User: The target is a SnoaL-like domain-containing protein from leotiomyceta.

Target sequence: MSYQTTPAFIKYCPNGWDDVRSHPAMAWMEKYTNMFDSRAAFDAPYSDWHTSDYTLHEANGITMSGGEAGWAALKDIYSPFSAHLHDPTFLVWWETGNGWEMIGQADMCANLAAPGGQKKKDRNGNEWDVIIPSAFHFEYVKDDGAKHDGMLLRRTEILADSGPAVVEMMKRGMLKPEELMK

Starting minibinder: MRLSPRQIRKLYRNLELLATVRRRYIAETAGSDDPNDKEIIEEIREVLLKAIRVLEENGVPANFPLD

Co-folded model of the target and the binder:
């Protein structure tokens, strides 16, 4: 029996993206993350950043298949927030035959659309309604026609405890308990 | 009510989330006399009980402590 010898890059990120952006795969992921965190491109077609066979794997075990359906579902996850930011803390990535694959941890910092509650501080002292430790699994592929540095996202998986956000939404009247069963 | 296997998995995962939310809500409001907090905690219990009944009707044991 043989074992895989493909090397992986492993990096703790005490300074966030600064620790990793010199690597092209991480530079791309930072660009994608900044696009998503800015929310400015939410009206853009899925094909600006995602393959037609893109899949979103949600923390609740649901998979949304297809670029359009996956992109819509991803945006919907973040729809209760007025602002959000992903601050990477630990990243592992490796080259595949046609691009990159990565697993990462980040703090997902967010403000809720409804006011209220006590703010929490992120590691840089900025204030947010919630801060959710999260893990992500991405696959992205090389595509010479891609709009952004020759890469498209093929897969997103999100692993996170949404409990803190759900509690705050219920406290602020944004969400009724019955809505979680629909 | 009869559910498909996919619907059962979705209901079970949503039940787990809501049960966790209830435990967190109780912990965060420990010592509170606010009737709104108590009302929400009880609403969550009622929804959990409904979901447990649906799962049990579909042959899925759902042993979630609610107290």
């Amino acid at each position: 029996m043989s074992y895989q010898t493909t090397p992986a890059f492993i990096k703790y990120c005490p300074n966030g993206w600064d620790d990793v952006r010199s690597h092209p795969a991480m530079a791309w992921m930072e660009k994608y993350t900044n696009m998503f965190d800015s929310r400015a491109a939410f009206d853009a077609p899925y094909s600006d950043w995602h393959t037609s066979d893109y899949t979103l794997h949600e923390a609740n075990g649901i998979t949304m298949s297809g670029g359009e359906a996956g992109w819509a579902a991803l945006k919907d996850i973040y729809s209760p927030f007025s602002a959000h930011l992903h601050d990477p803390t630990f990243l592992v990535w490796w080259e595949t035959g046609n691009g990159w694959e990565m697993i990462g941890q980040a703090d997902m910092c967010a403000n809720l659309a409804a006011p209220g509650g006590q703010k929490k501080k992120d590691r840089n002292g900025n204030e947010w309604d919630v801060i959710i430790p999260s893990a992500f699994h991405f696959e992205y592929v090389k595509d010479d026609g891609a709009k952004h540095d020759g890469m498209l996202l093929r897969r997103t998986e999100i692993l996170a405890d949404s409990g803190p956000a759900v509690v705050e939404m219920m406290k602020r009247g944004m969400l009724k308990p019955e809505e979680l069963m629909k | 009510m009869r559910l498909s296997p996919r619907q059962i998995r979705k209901l079970y995962r949503n039940l787990e989330l809501l049960a966790t939310v209830r435990r967190r809500y109780i912990a965060e409001t420990a010592g509170s006399d606010d009737p709104n907090d108590k009302e929400i905690i009880e609403e969550i219990r009622e929804v959990l009980l409904k979901a447990i009944r649906v799962l049990e009707e579909n042959g899925v044991p759902a042993n979630f402590p609610l107290d």

Reply: Every structure and outcome here comes from computed predictions of the interface, not from measurements.

User: Is predicted binding enhanced by the binder swaps Leu15→Ala and Arg22→Leu?

Reply: Yes, enhanced, and this becomes the current lead. Both sit in the binder's first helix. Position 15 only grazes target Met181 before and after, and position 22 makes no lasting contact, so the contacts don't explain the gain.

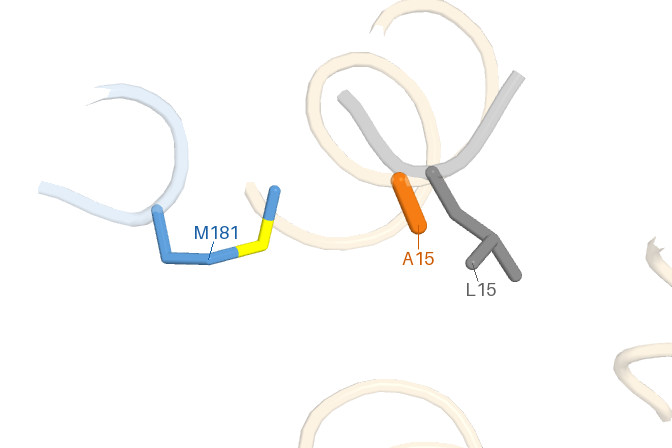
Leu15→Ala beside target Met181, with the old side chain gray, the new one orange and target residues blue. In every panel, a dashed line is a polar contact in that particular model; a bond that most other predictions lack is treated as absent in the text.

User: Up, down, or flat: predicted binding after Tyr25→Asp?

Reply: Down, sharply. The tyrosine, on the first helix, rests against target Val167 and Lys171, and with aspartate there is no reliable bound arrangement. A short, charged side chain probably cannot replace a ring covering valine and the hydrocarbon part of lysine.

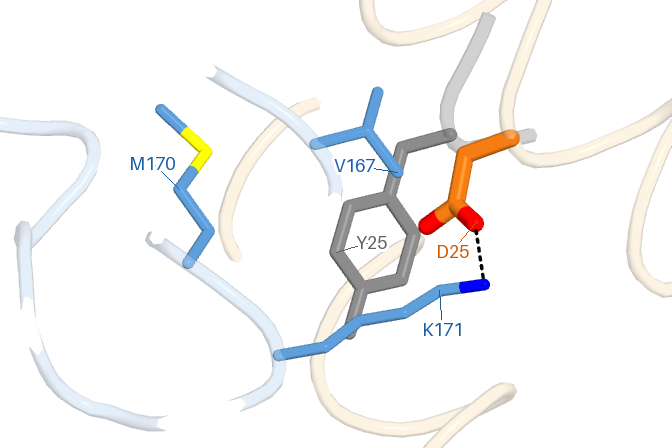
Tyr25→Asp with target Val167, Met170 and Lys171.

User: Would you expect Arg6→Lys, Ala15→Leu, Arg24→Ile and Glu43→Leu to destabilise the complex?

Reply: Yes, it is likely destabilised. Arg24, on the first helix, forms a salt bridge with target Asp161. Isoleucine keeps the packing against target Pro164 and Val167 but cannot pair with that charge. Binder Leu43 settles against target Pro177, while Lys6 and Leu15 make no firm contact. The lost bridge is a plausible cause, though no swap is isolated.

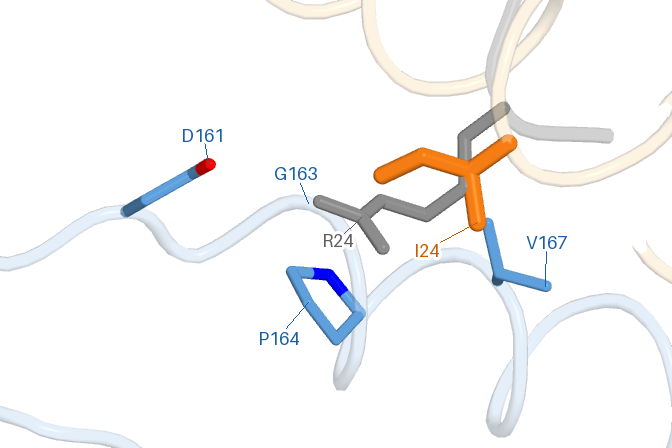
Arg24→Ile with target Asp161, Gly163, Pro164 and Val167.

User: Do Arg24→Gln and Ile44→Ser enhance modelled binding?

Reply: No, it is diminished. Glutamine loses the salt bridge and only brushes that part of the target. On the second helix, Ile44 lies against target Met170 and Pro177, whereas serine reaches just the proline. Either loss could contribute.

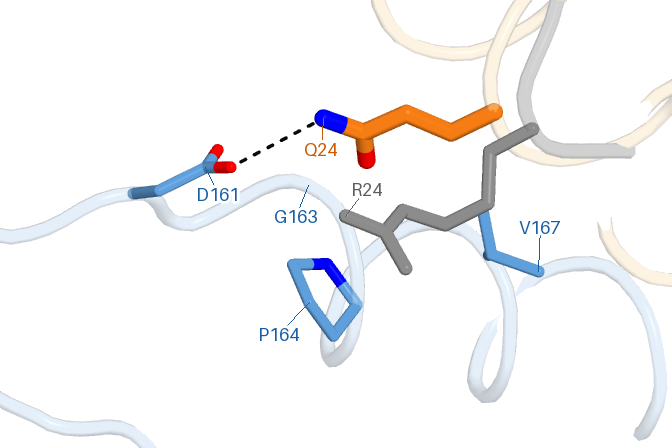
Arg24→Gln with target Asp161, Gly163, Pro164 and Val167.

User: Up, down, or flat: computed binding after Glu39→Ala and Ile40→Met?

Reply: Up, and both second-helix swaps join the current lead. Ile40 hardly reaches target Met170, but methionine lies against both Met170 and Pro177, and binder Glu43 now meets that proline too. Position 39 has no steady partner either way. The longer, flexible side chain may suit this nonpolar patch, although the swaps are not tested apart.

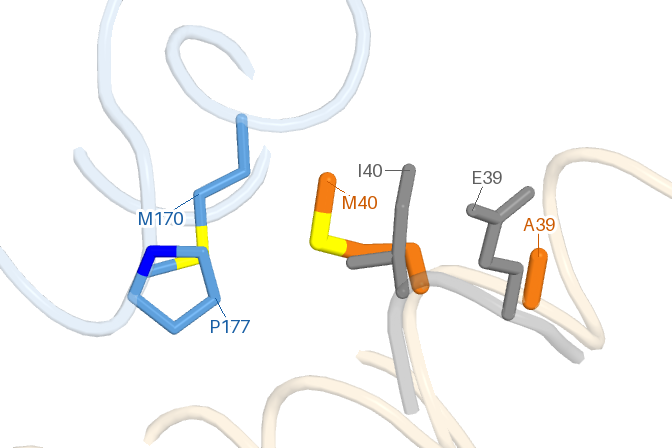
Ile40→Met and Glu39→Ala with target Met170 and Pro177.

User: Would you expect Asn14→His, Arg24→Lys, Glu28→Asp and Ile44→Val to destabilise the complex?

Reply: Yes, it is likely destabilised severely. In the current lead, Asn14 hydrogen-bonds to the backbone of target Leu180, Arg24 and Glu28 form salt bridges with target Asp161 and Lys171, and Ile44 covers target Met170 and Pro177. The variant cannot be placed with confidence. Each swap is chemically mild, but together they may alter side-chain reach at too many points.

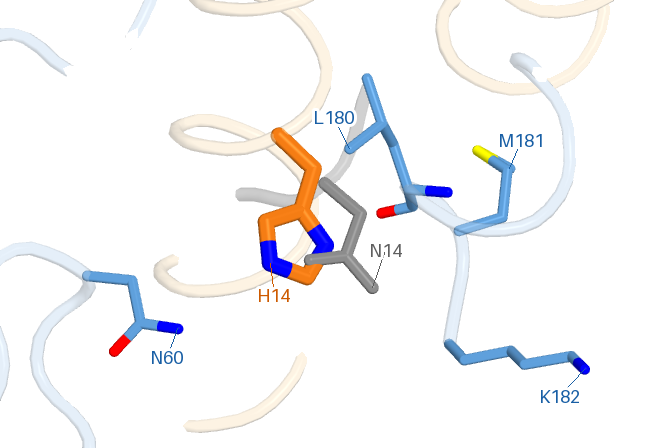
Asn14→His with target Asn60, Leu180, Met181 and Lys182.

User: Is predicted binding enhanced by Leu11→Lys?

Reply: No, essentially unaltered, so the swap is not kept. Either residue at this first-helix position only skims target Met181, which gains a contact with binder Ala51. The site probably lies at the rim, where a charge can stay in water.

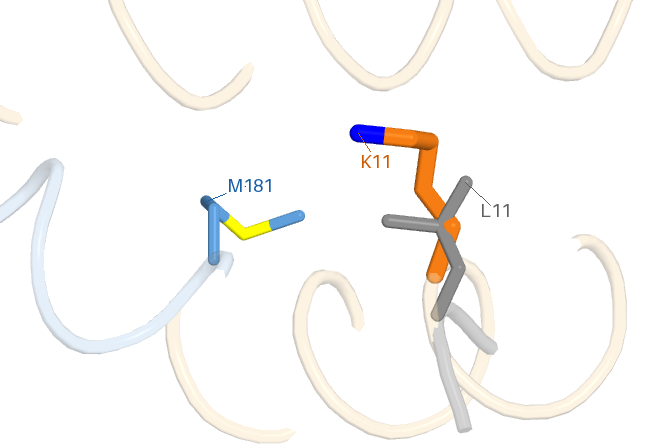
Leu11→Lys beside target Met181.

User: Up, down, or flat: modelled binding after Arg24→Leu and Glu43→Phe?

Reply: Down. Leucine retains contact with target Gly163, Pro164 and Val167 but gives up the bridge to Asp161. Phenylalanine touches target Glu178 as well as Pro177, while binder Met40 slips off target Met170. The added nonpolar bulk apparently fails to offset these losses.

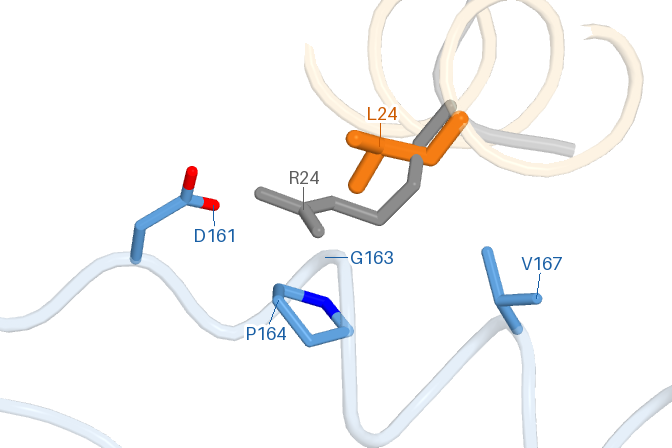
Arg24→Leu with target Asp161, Gly163, Pro164 and Val167.

User: Would you expect Asn14→Trp and Ile44→Arg to destabilise the complex?

Reply: Yes, it is likely far less stable, and no dependable binding mode emerges. Tryptophan may crowd target Leu180 and Met181, where the small asparagine fits, and arginine brings a charge to the nonpolar patch at target Met170 and Pro177. Either or both could be responsible.

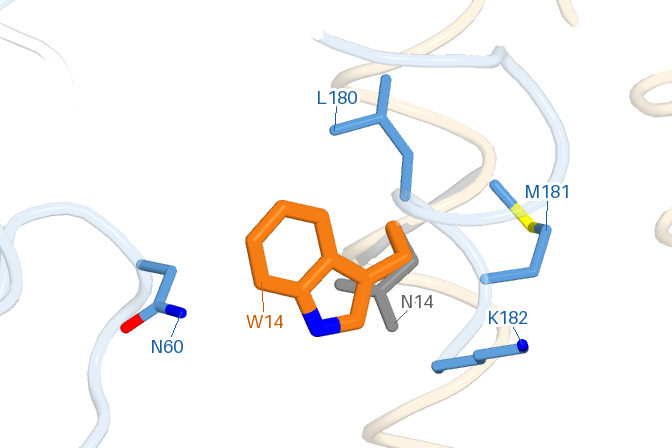
Asn14→Trp, laid onto the earlier design's pose, with target Asn60, Leu180, Met181 and Lys182.

User: Do Asn14→Thr and Leu18→Arg enhance computed binding?

Reply: No, it is essentially unaltered, and the current lead stands. These first-helix neighbours redistribute their bonds: threonine hydrogen-bonds to the backbone of target Lys182, and arginine takes over the bond to target Leu180 while losing leucine's contact with Met181. Binder Glu28 also loses its salt bridge. Gains and losses seem to cancel.

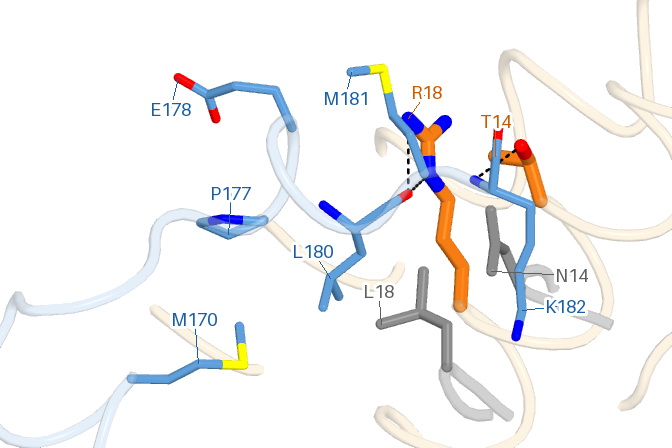
Leu18→Arg and Asn14→Thr with target residues including Leu180, Met181 and Lys182.

User: Up, down, or flat: predicted binding after Asn14→Asp and Val21→Ala?

Reply: Down. Aspartate still touches target Met181, but its side chain cannot donate a hydrogen bond, and the link to the backbone of target Leu180 disappears. Val21, on the first helix, nestles among target Val166, Val167 and Met170, whereas alanine scarcely reaches the valines. Both changes plausibly cost something.

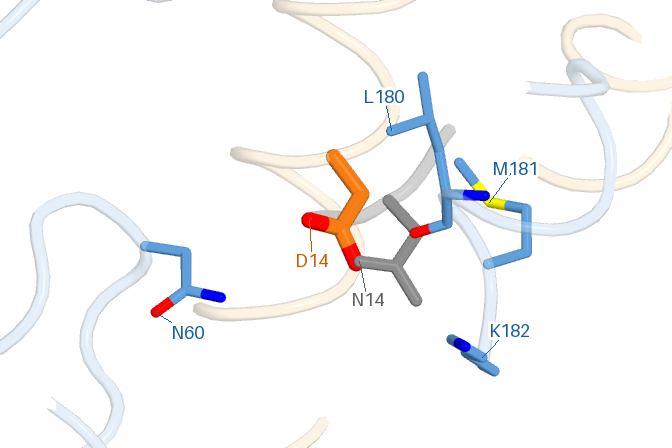
Asn14→Asp with target Asn60, Leu180, Met181 and Lys182.

User: Would you expect Leu17→Ala and Glu43→Ala to destabilise the complex?

Reply: No, stability likely stays the same, and neither swap is kept. Position 17, on the first helix, lets go of target Leu180, and position 43 nearly leaves target Pro177. Binder Asn14 shifts its hydrogen bond to the backbone of target Met181. Neither trimmed side chain appears to contribute much.

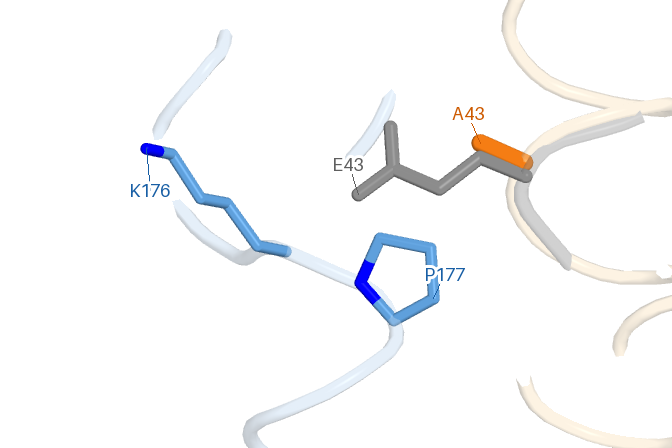
Glu43→Ala with target Lys176 and Pro177.

User: Is modelled binding enhanced by Leu17→Phe?

Reply: Yes, greatly enhanced, making this the current lead. Leucine contacts only target Leu180, while phenylalanine also spans target Gly163 and Val166. Glycine has no side chain, so it probably leaves room for a flat ring to lie close. Binder Arg13, Asn14 and Leu18 each lose some packing, yet this single swap more than compensates.

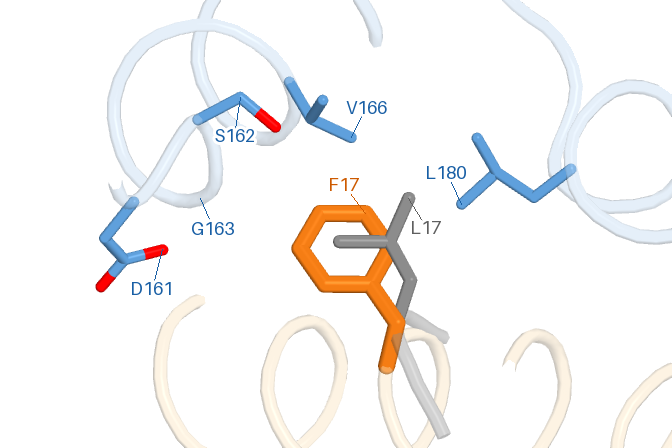
Leu17→Phe with target Asp161, Ser162, Gly163, Val166 and Leu180.

User: Up, down, or flat: computed binding after Phe17→Ser and Met40→Val?

Reply: Down, by a wide margin. Serine holds none of the ring's contacts, and valine leaves target Pro177 and only grazes Met170. Binder Arg13 also loses its hydrogen bond to target Asn60, and binder Glu28 its salt bridge. Despite new backbone bonds elsewhere, uncovering both nonpolar patches probably costs too much.

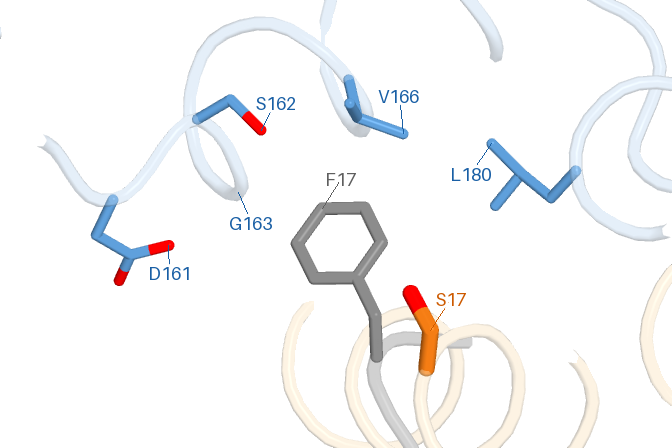
Phe17→Ser with target residues including Gly163, Val166 and Leu180.

User: Would you expect Phe17→Ile and Ile44→Val to destabilise the complex?

Reply: Yes, it is likely destabilised a great deal. Isoleucine at 17 reaches only target Leu180, as leucine does. Valine at 44 keeps target Pro177 but loses Met170, which also parts from binder Val21. Being nonpolar seems insufficient at 17, though the second swap may share the blame.

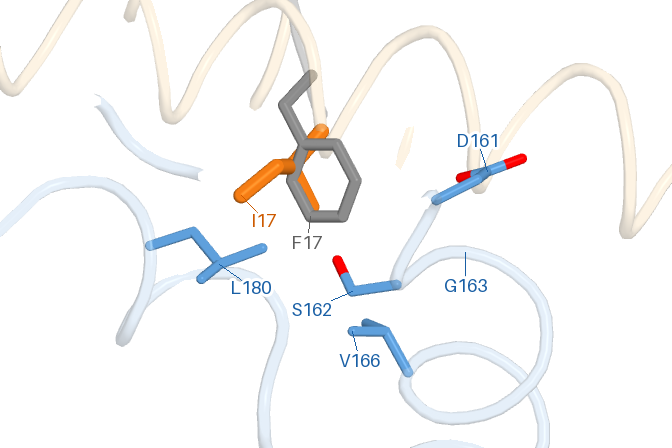
Phe17→Ile with target residues including Gly163, Val166 and Leu180.

User: Is predicted binding enhanced by Arg6→Ala, Asn36→His, Ile44→Ser and Val54→Lys?

Reply: Yes, enhanced, and all four enter the current lead. On the second helix, Asn36 has no stable partner, but histidine hydrogen-bonds to the backbone of target Met170 and Lys171 and leans on that lysine. Positions 6 and 54 stay out of contact. Ser44 again gives up target Met170, which binder Tyr25 now touches, and binder Arg24 loses its salt bridge. His36 is the likeliest source of the gain, but this round doesn't isolate it, and Ser44 may merely be tolerated.

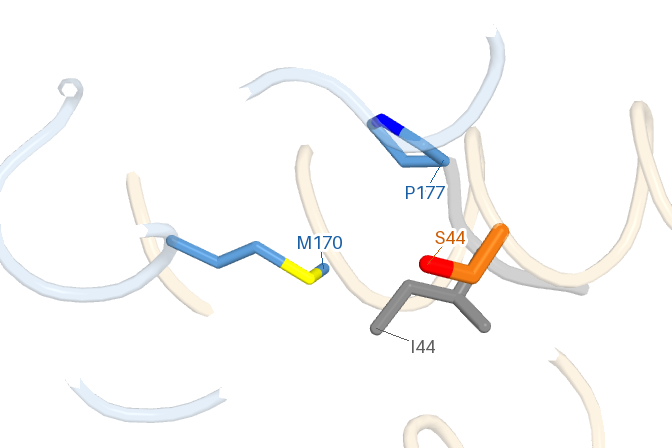
Ile44→Ser with target Met170 and Pro177.

User: Up, down, or flat: modelled binding after Phe17→Leu?

Reply: Down. In the current lead the ring covers target Ser162, Gly163, Val166 and Leu180, while leucine just brushes Ser162 and Leu180. This lone reversal supports the idea that the ring's breadth is what suits the site.

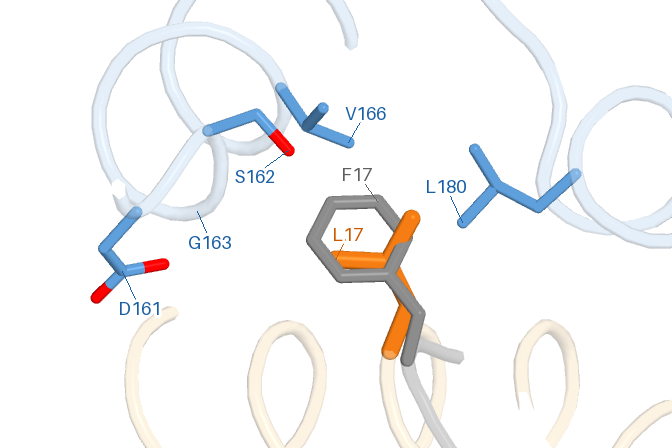
Phe17→Leu with target Asp161, Ser162, Gly163, Val166 and Leu180.

User: Would you expect Arg24→Leu and Ser44→His to destabilise the complex?

Reply: Yes, it is likely much less stable. Leucine keeps target Val167 and trades Pro164 for Gly163, histidine adds target Met170 to Pro177, and binder Phe17 loses target Ser162. These small shifts don't explain so large a drop. Arg24 already lacks its salt bridge in the current lead, so that bridge cannot be the whole explanation for the losses in rounds that replace it.

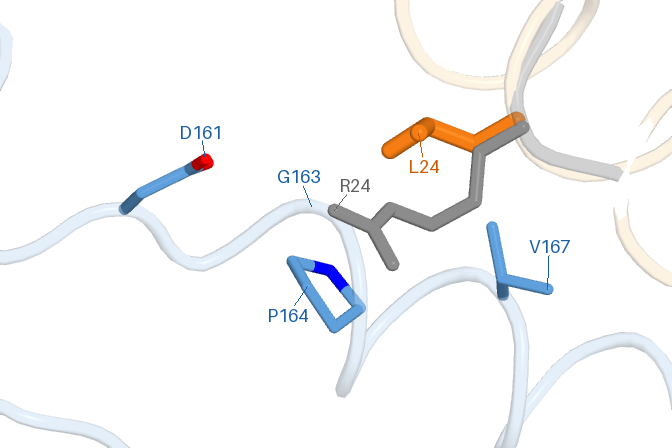
Arg24→Leu with target Asp161, Gly163, Pro164 and Val167.

User: Which design comes out best overall?

Reply: The current lead, which carries Arg6→Ala, Leu15→Ala, Leu17→Phe, Arg22→Leu, Asn36→His, Glu39→Ala, Ile40→Met, Ile44→Ser and Val54→Lys. Its interface is confidently modelled, and it is predicted to bind far better than the starting design.

Final sequence: MRLSPAQIRKLYRNAEFLATVLRRYIAETAGSDDPHDKAMIEESREVLLKAIRKLEENGVPANFPLD

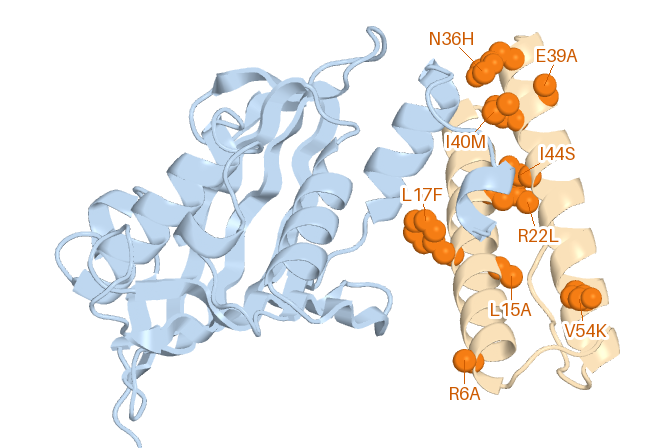
The final complex, with the target pale blue, the binder pale orange and side chains that differ from the start as orange spheres.

User: What does this target want from a binder?

Reply: The predictions favor broad, mostly nonpolar coverage of the target's C-terminal region. On the binder's first helix, the clearest preferences are phenylalanine at 17, across target Gly163, Val166 and Leu180, and tyrosine over aspartate at 25, against target Val167 and Lys171. Binder Val21 fills the space between them. Arginine at 24 also looks worth keeping, since every variant replacing it fares worse, though always alongside other swaps.

On the second helix, the favored designs have methionine at 40 against target Met170 and histidine at 36 bonding to the nearby backbone, each introduced with other changes. Binder position 14 seems suited to a small hydrogen-bond donor, asparagine or perhaps threonine, facing the backbone of the target's tail.

The predictions argue against smaller, nonaromatic residues at 17 and aspartate at 25. Less certainly, because the swaps come in groups, they disfavor shrinking 21 or 40, tryptophan or aspartate at 14, and bulky polar residues such as arginine or histidine at 44.